The problem at this site on the molybdopterin synthase sulfur carrier subunit is one of mixed chemistry. A binder has to cover nonpolar strands and loops, rich in alanine, glycine and proline, while accommodating the lysines and glutamates beside them.

Target sequence: MFVNKNIVSSDGCLESERTTGEVSVKLFAGVAELAGVKELRVSVKHFTVSEVRYALGTQLPKVASLLSRSAIAVDGRYATDDEVLCSDSEIAVIPPVSGG

Starting minibinder, 87 residues: SLSPAERRVLEEAIADMRWFFEKGLRPKDLVEKIGGSESEEAEKLLELLMSNLRVDIRLDLGESISEARKQEILAIFEKEFRAAAAQ

Backbone model:
């Protein structure tokens, strides 16, 4: 009903569930090393953690294997792949260290 | 003294550490949630942050930085981490 007007459920992220956009993603340690960058913008078709993981692995195939074993943190909290994001969410990819 | 670029890299590493500590991912909080020893979880987090700092040094400072200077930056960060983790 009020899709075009400040519909805010959890921090103003869900203006439209079909909204495409970009998020900034910080890469840590081995992921950043393989990627050659510390941070990048990821184009996503949906604002979810699973879409960020998928899009990042597609954009940077070299990190895909390590990414599948990496945790994703959103706004300082470890997140599940089902969680919803905002375009301004603080997203970090945290790889396992020392074989983990 | 640190160059502006070196200071920025170190400050960013410290901000990353604070992000973990202030958001409830401190070693003692992790042990409470997932088990394990606090010293083991602290060392894992330190290894992550040190590994990340080494990458940042390489990406942001390149090869113009001497190895001695690189080790100085890493030592400063480790000291800050251990002081913060002890609280």
């Amino acid at each position: 009903m009020f899709v075009n007007k400040n519909i805010v459920s959890s921090d103003g992220c869900l203006e439209s569930e079909r909204t495409t956009g970009e998020v900034s993603v910080k890469l840590f340690a081995g992921v950043a090393e393989l990627a050659g960058v510390k941070e990048l913008r990821v184009s996503v078709k949906h604002f979810t953690v699973s879409e960020v993981r998928y899009a990042l692995g597609t954009q940077l195939p070299k990190v895909a294997s390590l990414l599948s074993r990496s945790a994703i943190a959103v706004d300082g909290r470890y997140a599940t792949d089902d969680e919803v994001l905002c375009s301004d969410s603080e997203i970090a990819v945290i790889p396992p260290v020392s074989g983990g | 003294s640190l160059s502006p670029a070196e200071r920025r890299v170190l400050e960013e590493a410290i901000a990353d550490m604070r992000w973990f500590f202030e958001k409830g991912l401190r070693p003692k909080d992790l042990v409470e949630k997932i088990g394990g020893s606090e010293s083991e979880e602290a060392e894992k987090l330190l290894e992550l942050l040190m590994s990340n700092l080494r990458v940042d040094i390489r990406l942001d400072l390149g090869e113009s930085i001497s190895e001695a200077r690189k080790q100085e930056i890493l030592a400063i960060f480790e000291k800050e981490f251990r002081a913060a983790a002890a609280q």

All the structures here were computed, and every outcome reflects a prediction of interface quality rather than a measurement.

At the start, the binder's first helix laid W19 and F20 across target A73, F28 and I94. Its third helix ran from target V97 past A29 to G36, with salt bridges to E33 and K38. Each mutant was built on the working design, the best up to that point, and compared with it.

The first replacement modeled was W19Y, and it appeared to impair binding. The tryptophan had rested on target A73, G76 and A92 and donated a hydrogen bond to E90. With tyrosine, no reliable complex emerged. Presumably the smaller ring could not cover that surface while placing its donor where the indole had.

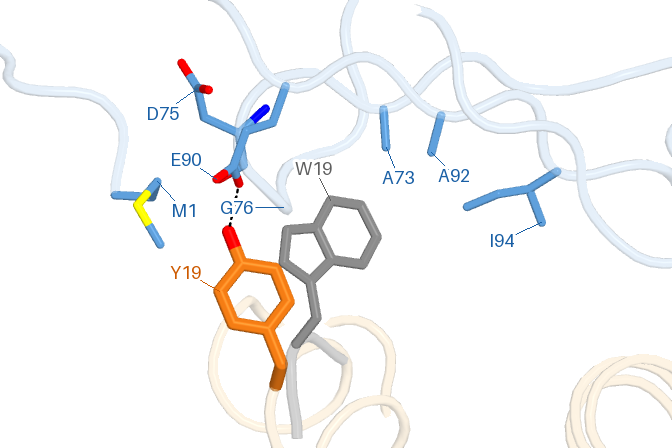
W19Y near target A73, G76, E90 and A92, with the old side chain gray, the new one orange and target residues blue. These views use one predicted model apiece and draw its polar contacts as dashes; a bond that most other predictions lack is treated as absent in the text.

The mutant bearing K23E+L59Q was predicted to stick less well than the working design, and its placement was uncertain. Binder K23 had lain against target G76, and L59 against G36 and V37. An acid near target E90 or a polar amide on a nonpolar contact could each have been responsible.

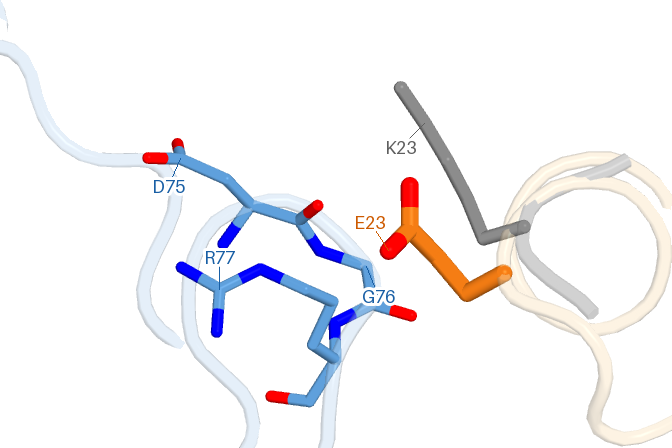
K23E, overlaid on the earlier pose, beside target D75, G76 and R77.

With V55A+D60N included, the binder was expected to outbind the working design. V55 had touched target A29, A32 and E33, whereas alanine kept only A29; position 60 made no steady contact either way. Binder W19 lost target A92, but R58 now packed against E33, L59 reached A32, and D16 formed a salt bridge with K38. The smaller side chain may have let the helix settle closer, though neither replacement was tested alone. This became the working design.

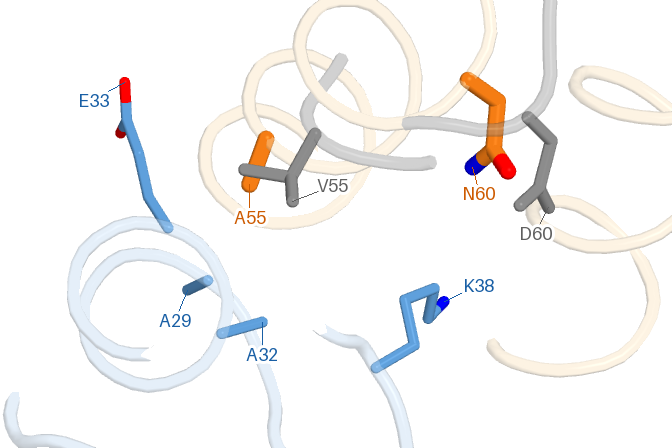
V55A+D60N with target A29, A32, E33 and K38.

In a word, the prediction for K44F was worse. The lysine had only grazed target V97, and the phenylalanine found no lasting partner. Binder E47 also lost V97 and L59 lost A32, so the ring added nothing to offset those losses.

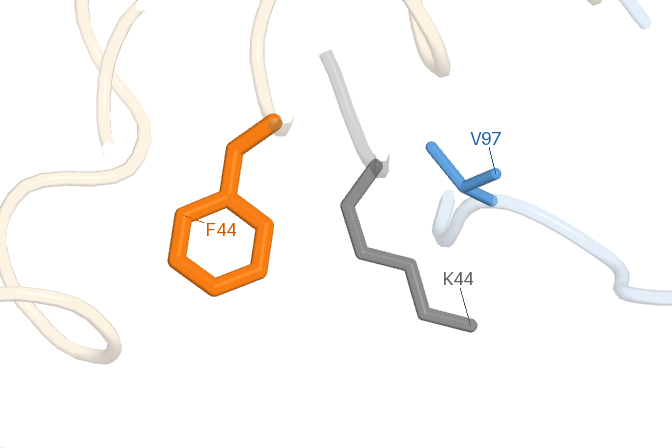
K44F and target V97.

Modeling E47R suggested severely impaired binding. The glutamate had leaned on target V97, and with arginine the binder had no dependable pose. No salt bridge had been removed, so the old contact did little to explain a drop that large.

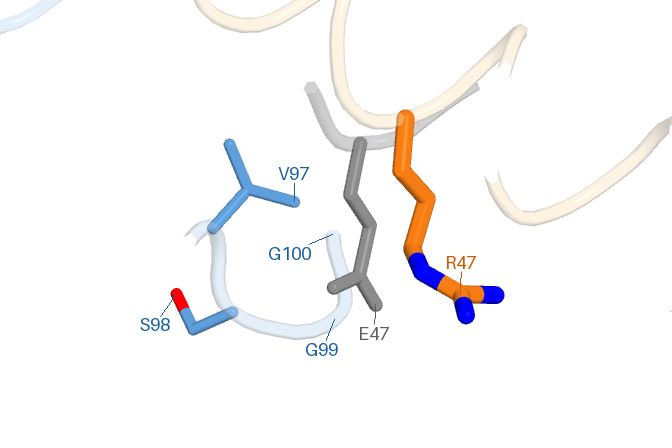
E47R beside the target's tail, V97 through G100.

The binder carrying E47R+D56N was computed to hold the target less well than the working design. R47 just brushed target V97, and N56 still lay against K38 but lacked the aspartate's salt bridge. Binder W19 regained target A92 while L59 lost A32. Oddly, giving up that charge pair made the setback milder than with E47R alone.

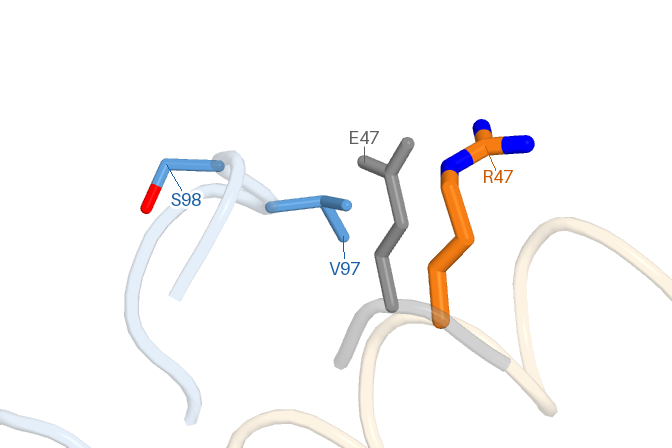
E47R with target V97 and S98.

With R26K+E47R in place, the binder was predicted to fall far behind the working design. Binder R26 had made a backbone hydrogen bond to target Y78, and E47 had touched V97. Neither contact could be followed in the uncertain complex, and the result resembled E47R alone.

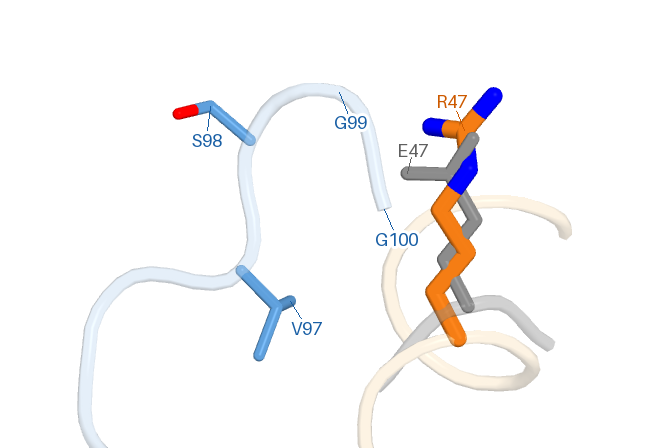
E47R alongside target V97, S98, G99 and G100.

The computed verdict on R26K+E47R+D56N was worse. Binder K26 had no steady contact, R47 skimmed target V97, and W19 picked up A92. N56 stayed against target K38, with a hydrogen bond in place of the salt bridge. Again the asparagine softened the loss, for no reason evident in the contacts.

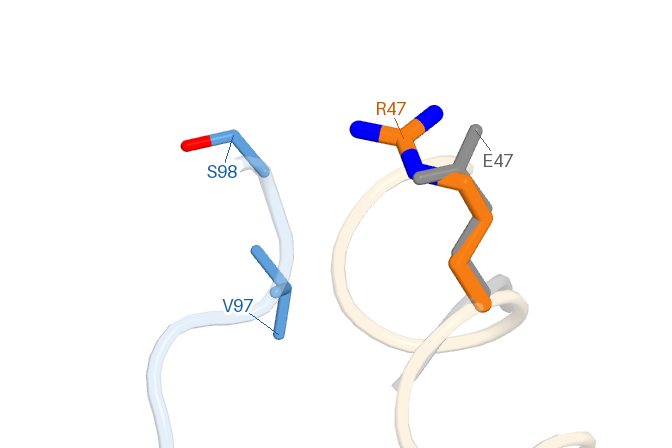
E47R next to target V97 and S98.

When D16S+K23L+L59H was modeled, binding appeared to suffer badly, and no convincing pose remained. Binder D16 had packed on target F28 and paired with K38, K23 had covered G76, and L59 had touched A32 and G36. Serine could not supply that charge pair, but with changes in both helices the blame could not be assigned.

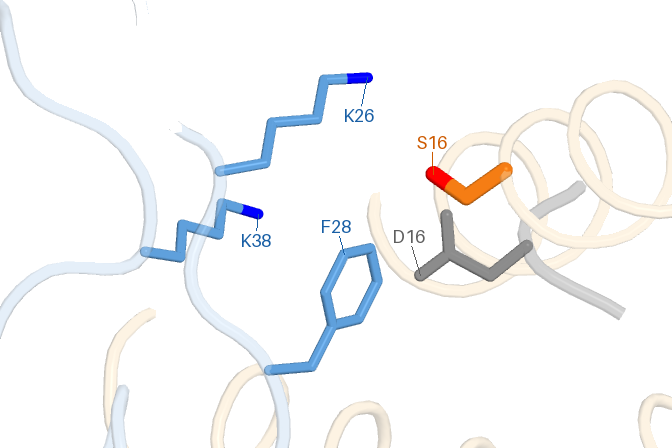
D16S with target K26, F28 and K38.

The E22K mutant was predicted to stick far more weakly than the working design, with no trustworthy placement. Binder E22 had made no steady target contact, so the interface offered no direct explanation. Reversing its charge may have disturbed the neighboring binder residues.

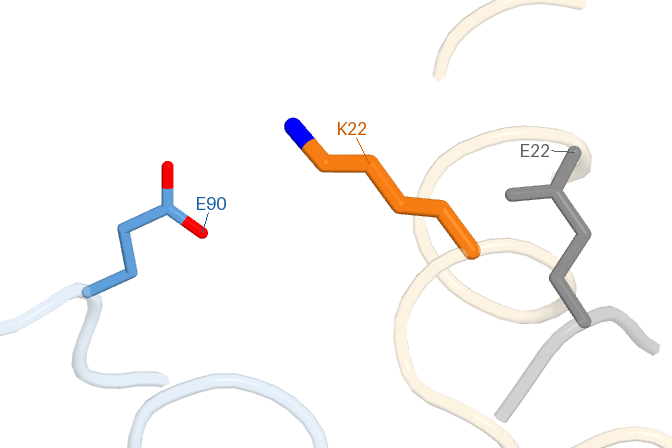
E22K and target E90.

Given S51A+D56N, the binder was expected to underperform by a wide margin. S51 had lightly touched target A29, while D56 had packed and paired with K38. The mutant's pose was unresolved. Losing the salt bridge was one candidate cause, but D56N had softened earlier losses, so it was hardly a full explanation.

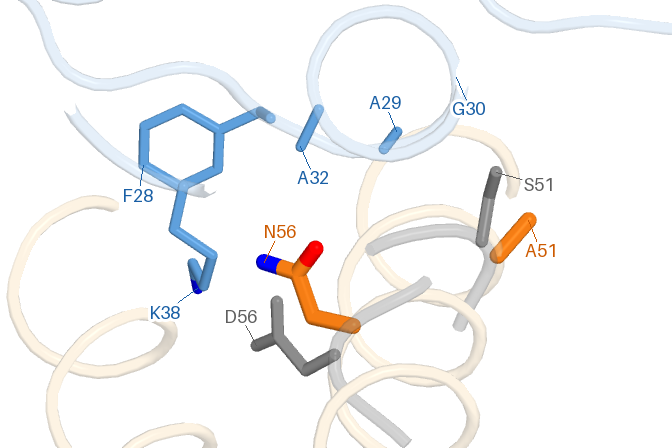
S51A+D56N, overlaid on the earlier pose, near target F28, A29 and K38.

For L48F, the one-word prediction was better. In the working design, the leucine had reached only target I94, whereas the phenylalanine spread over F28, I94, P95 and V97. A broad, flat ring seemed well suited to this aromatic and aliphatic patch. Binder K28 also gained contact with target Y78, although N52 lost F28 and L59 lost A32. L48F was carried into the working design.

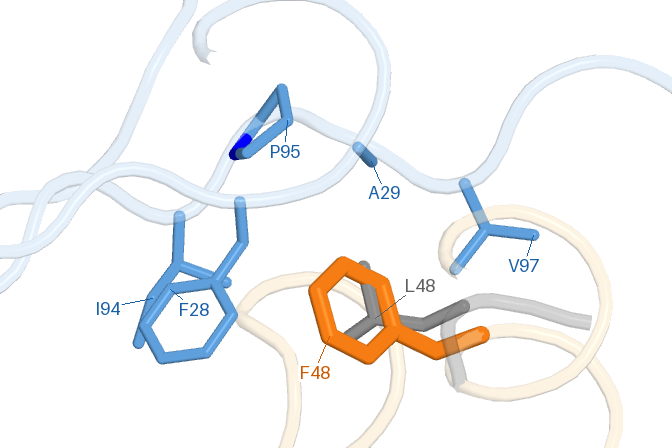
L48F among target F28, A29, I94, P95 and V97.

The model of K23R+E47L+N52W pointed to much weaker binding. R23 stayed on target G76 but lacked the salt bridge to E90 that K23 made in the working design, and L47 lost V97. W52 packed on target F28 and A29 but gave up the asparagine's hydrogen bond to the A29 backbone. Binder D29 gained target V97 while L25 lost G76. Together, the replacements seemed to trade specific polar contacts for bulk that did not compensate.

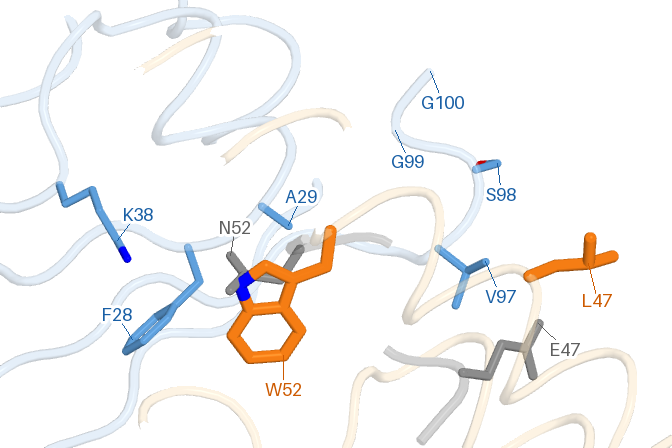
N52W and E47L with target F28, A29, K38 and V97.

The binder with W19L+L59W was predicted to grip far less well, and could not be placed with confidence. W19 had by then been resting on target F28, and L59 on G36. Leucine removed a large aromatic face at one position, while tryptophan may have crowded the target backbone at the other.

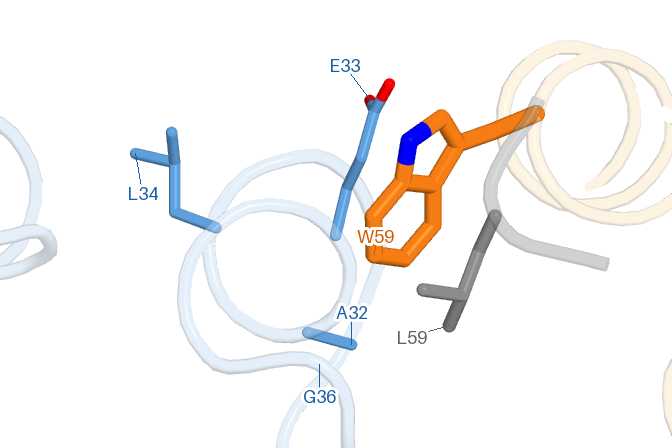
L59W, overlaid on the earlier pose, near target A32, E33 and G36.

With D29T included, the binder was expected to trail the working design badly, and its pose became uncertain. Binder D29 had made only glancing contact with target V97, too little to explain this. A beta-branched residue might have sat poorly in the binder's second helix.

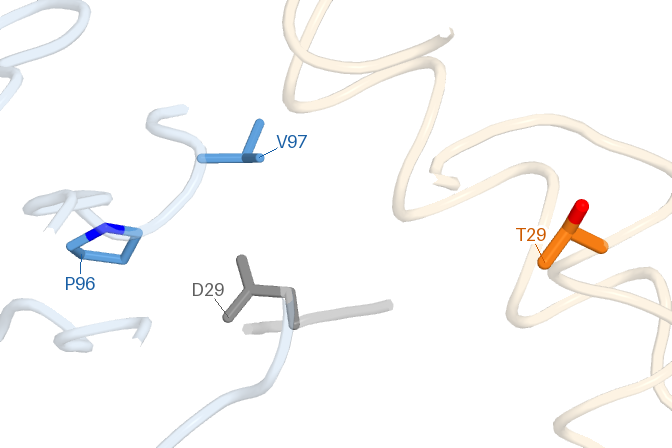
D29T, overlaid on the earlier pose, beside target P96 and V97.

Summed up, R26Q+F48Q+R58F was computed to be far worse, with no credible complex. Binder R26 had made the backbone bond to target Y78, F48 had covered the patch around I94, and R58 had paired with E33. Losing both the ring and the salt bridge was a plausible cause, though their shares were unknown.

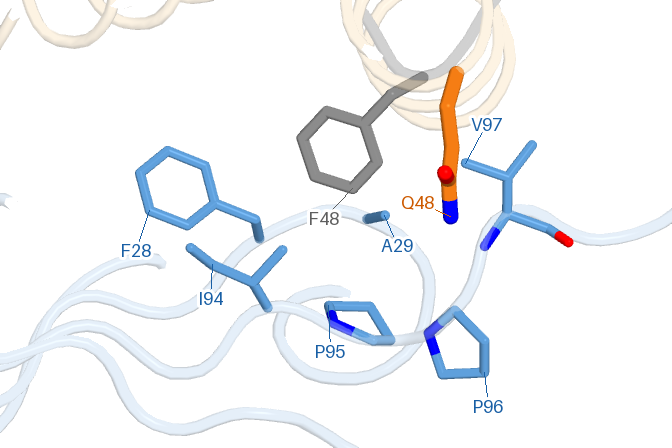
F48Q, overlaid on the earlier pose, with target F28, I94, P95 and V97.

Modeled on its own, L59F appeared to weaken binding sharply and left the pose in doubt. The leucine had lain on target G36, where the surface is essentially backbone. A rigid ring probably fitted that spot less well, consistent with the earlier mutants at this position.

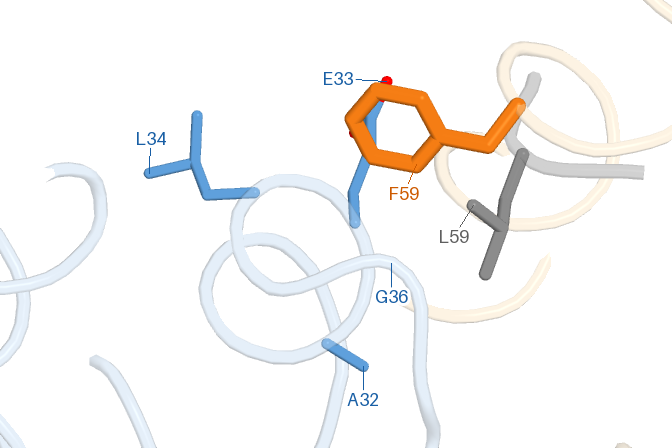
L59F, overlaid on the earlier pose, near target A32, E33, L34 and G36.

The mutant carrying K23P+A55I+L59F was predicted to stick much less well, again without a reliable pose. Proline removed the lysine that had touched target G76 and paired with E90, and may have distorted the helix. Isoleucine added bulk where A55 had met target A29 and E33. However, L59F alone had already caused a large drop.

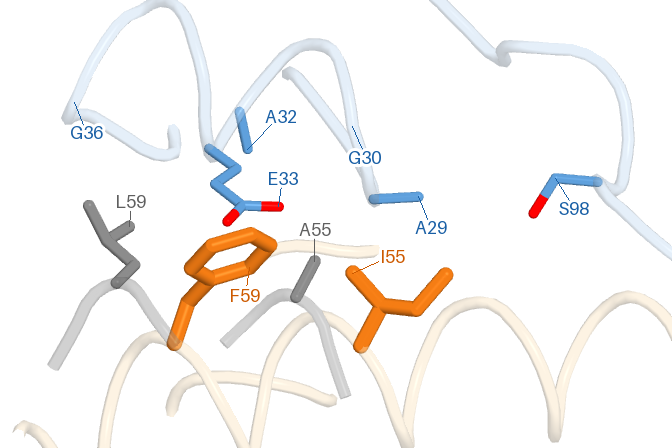
L59F and A55I, overlaid on the earlier pose, with target A29, A32, E33 and G36.

With R26K+E47R+S51A present, the binder was expected to outbind the working design. Binder K26 kept the backbone hydrogen bond to target Y78, and R47 left V97 to brush S98 and G100. A51 packed on target V97, where the serine had only grazed A29, so alanine may have taken over the contact that position 47 vacated. Each replacement had appeared in a losing mutant before L48F was adopted, so the gain seemed to depend on the combination or the background. All three were kept.

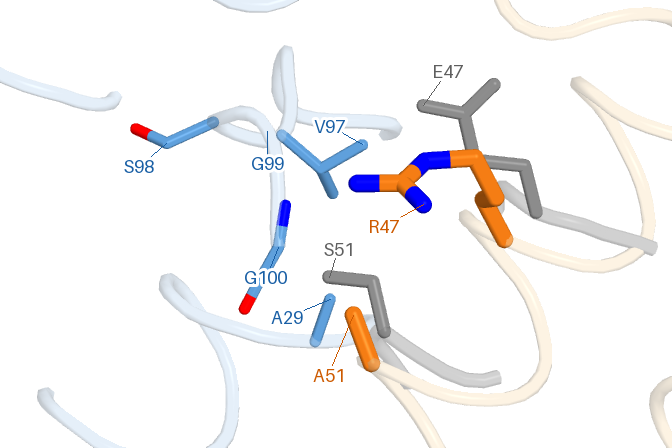
E47R and S51A with target A29, V97, S98 and G100.

That mutant was the best overall. It differed from the start by R26K+E47R+L48F+S51A+V55A+D60N and had a confidently modeled interface, with far better predicted binding.

Final sequence: SLSPAERRVLEEAIADMRWFFEKGLKPKDLVEKIGGSESEEAEKLLRFLMANLRADIRLNLGESISEARKQEILAIFEKEFRAAAAQ

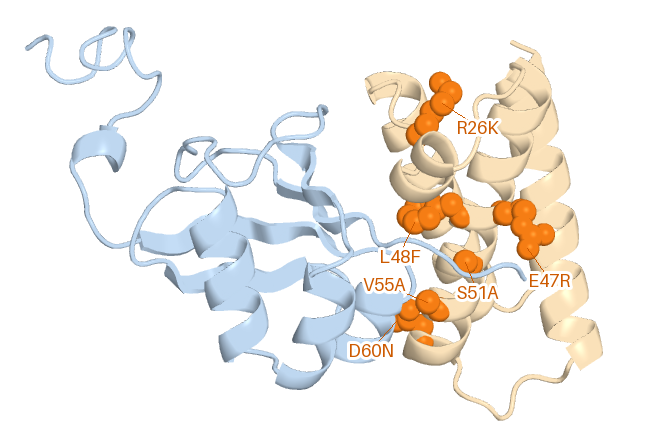
The final complex, with the target pale blue, the binder pale orange and side chains changed from the start as orange spheres.

The predictions favored an aromatic core on the target's F28, I94 and P95 patch, supplied by binder F20 and especially F48, the only replacement that helped on its own. Beside it, they favored tryptophan at binder position 19, whose indole both packed and hydrogen-bonded to target E90. Along the third helix, the best design used alanines at 51 and 55 against target V97 and A29, asparagine at 52 for the A29 backbone, and leucine at 59 over G36.

Around that core, it matched the target's charges: binder D16 and D56 with target K38, K23 with E90, and R58 with E33. Binder residues 25, 26 and 28 held target Y78 through packing and backbone hydrogen bonds. The predictions argued against tyrosine at binder position 19 and aromatic rings at 44 or 59, and against E22K and D29T despite their slight or absent contacts. Arginine at 47 was favored only in the company of K26, F48 and A51.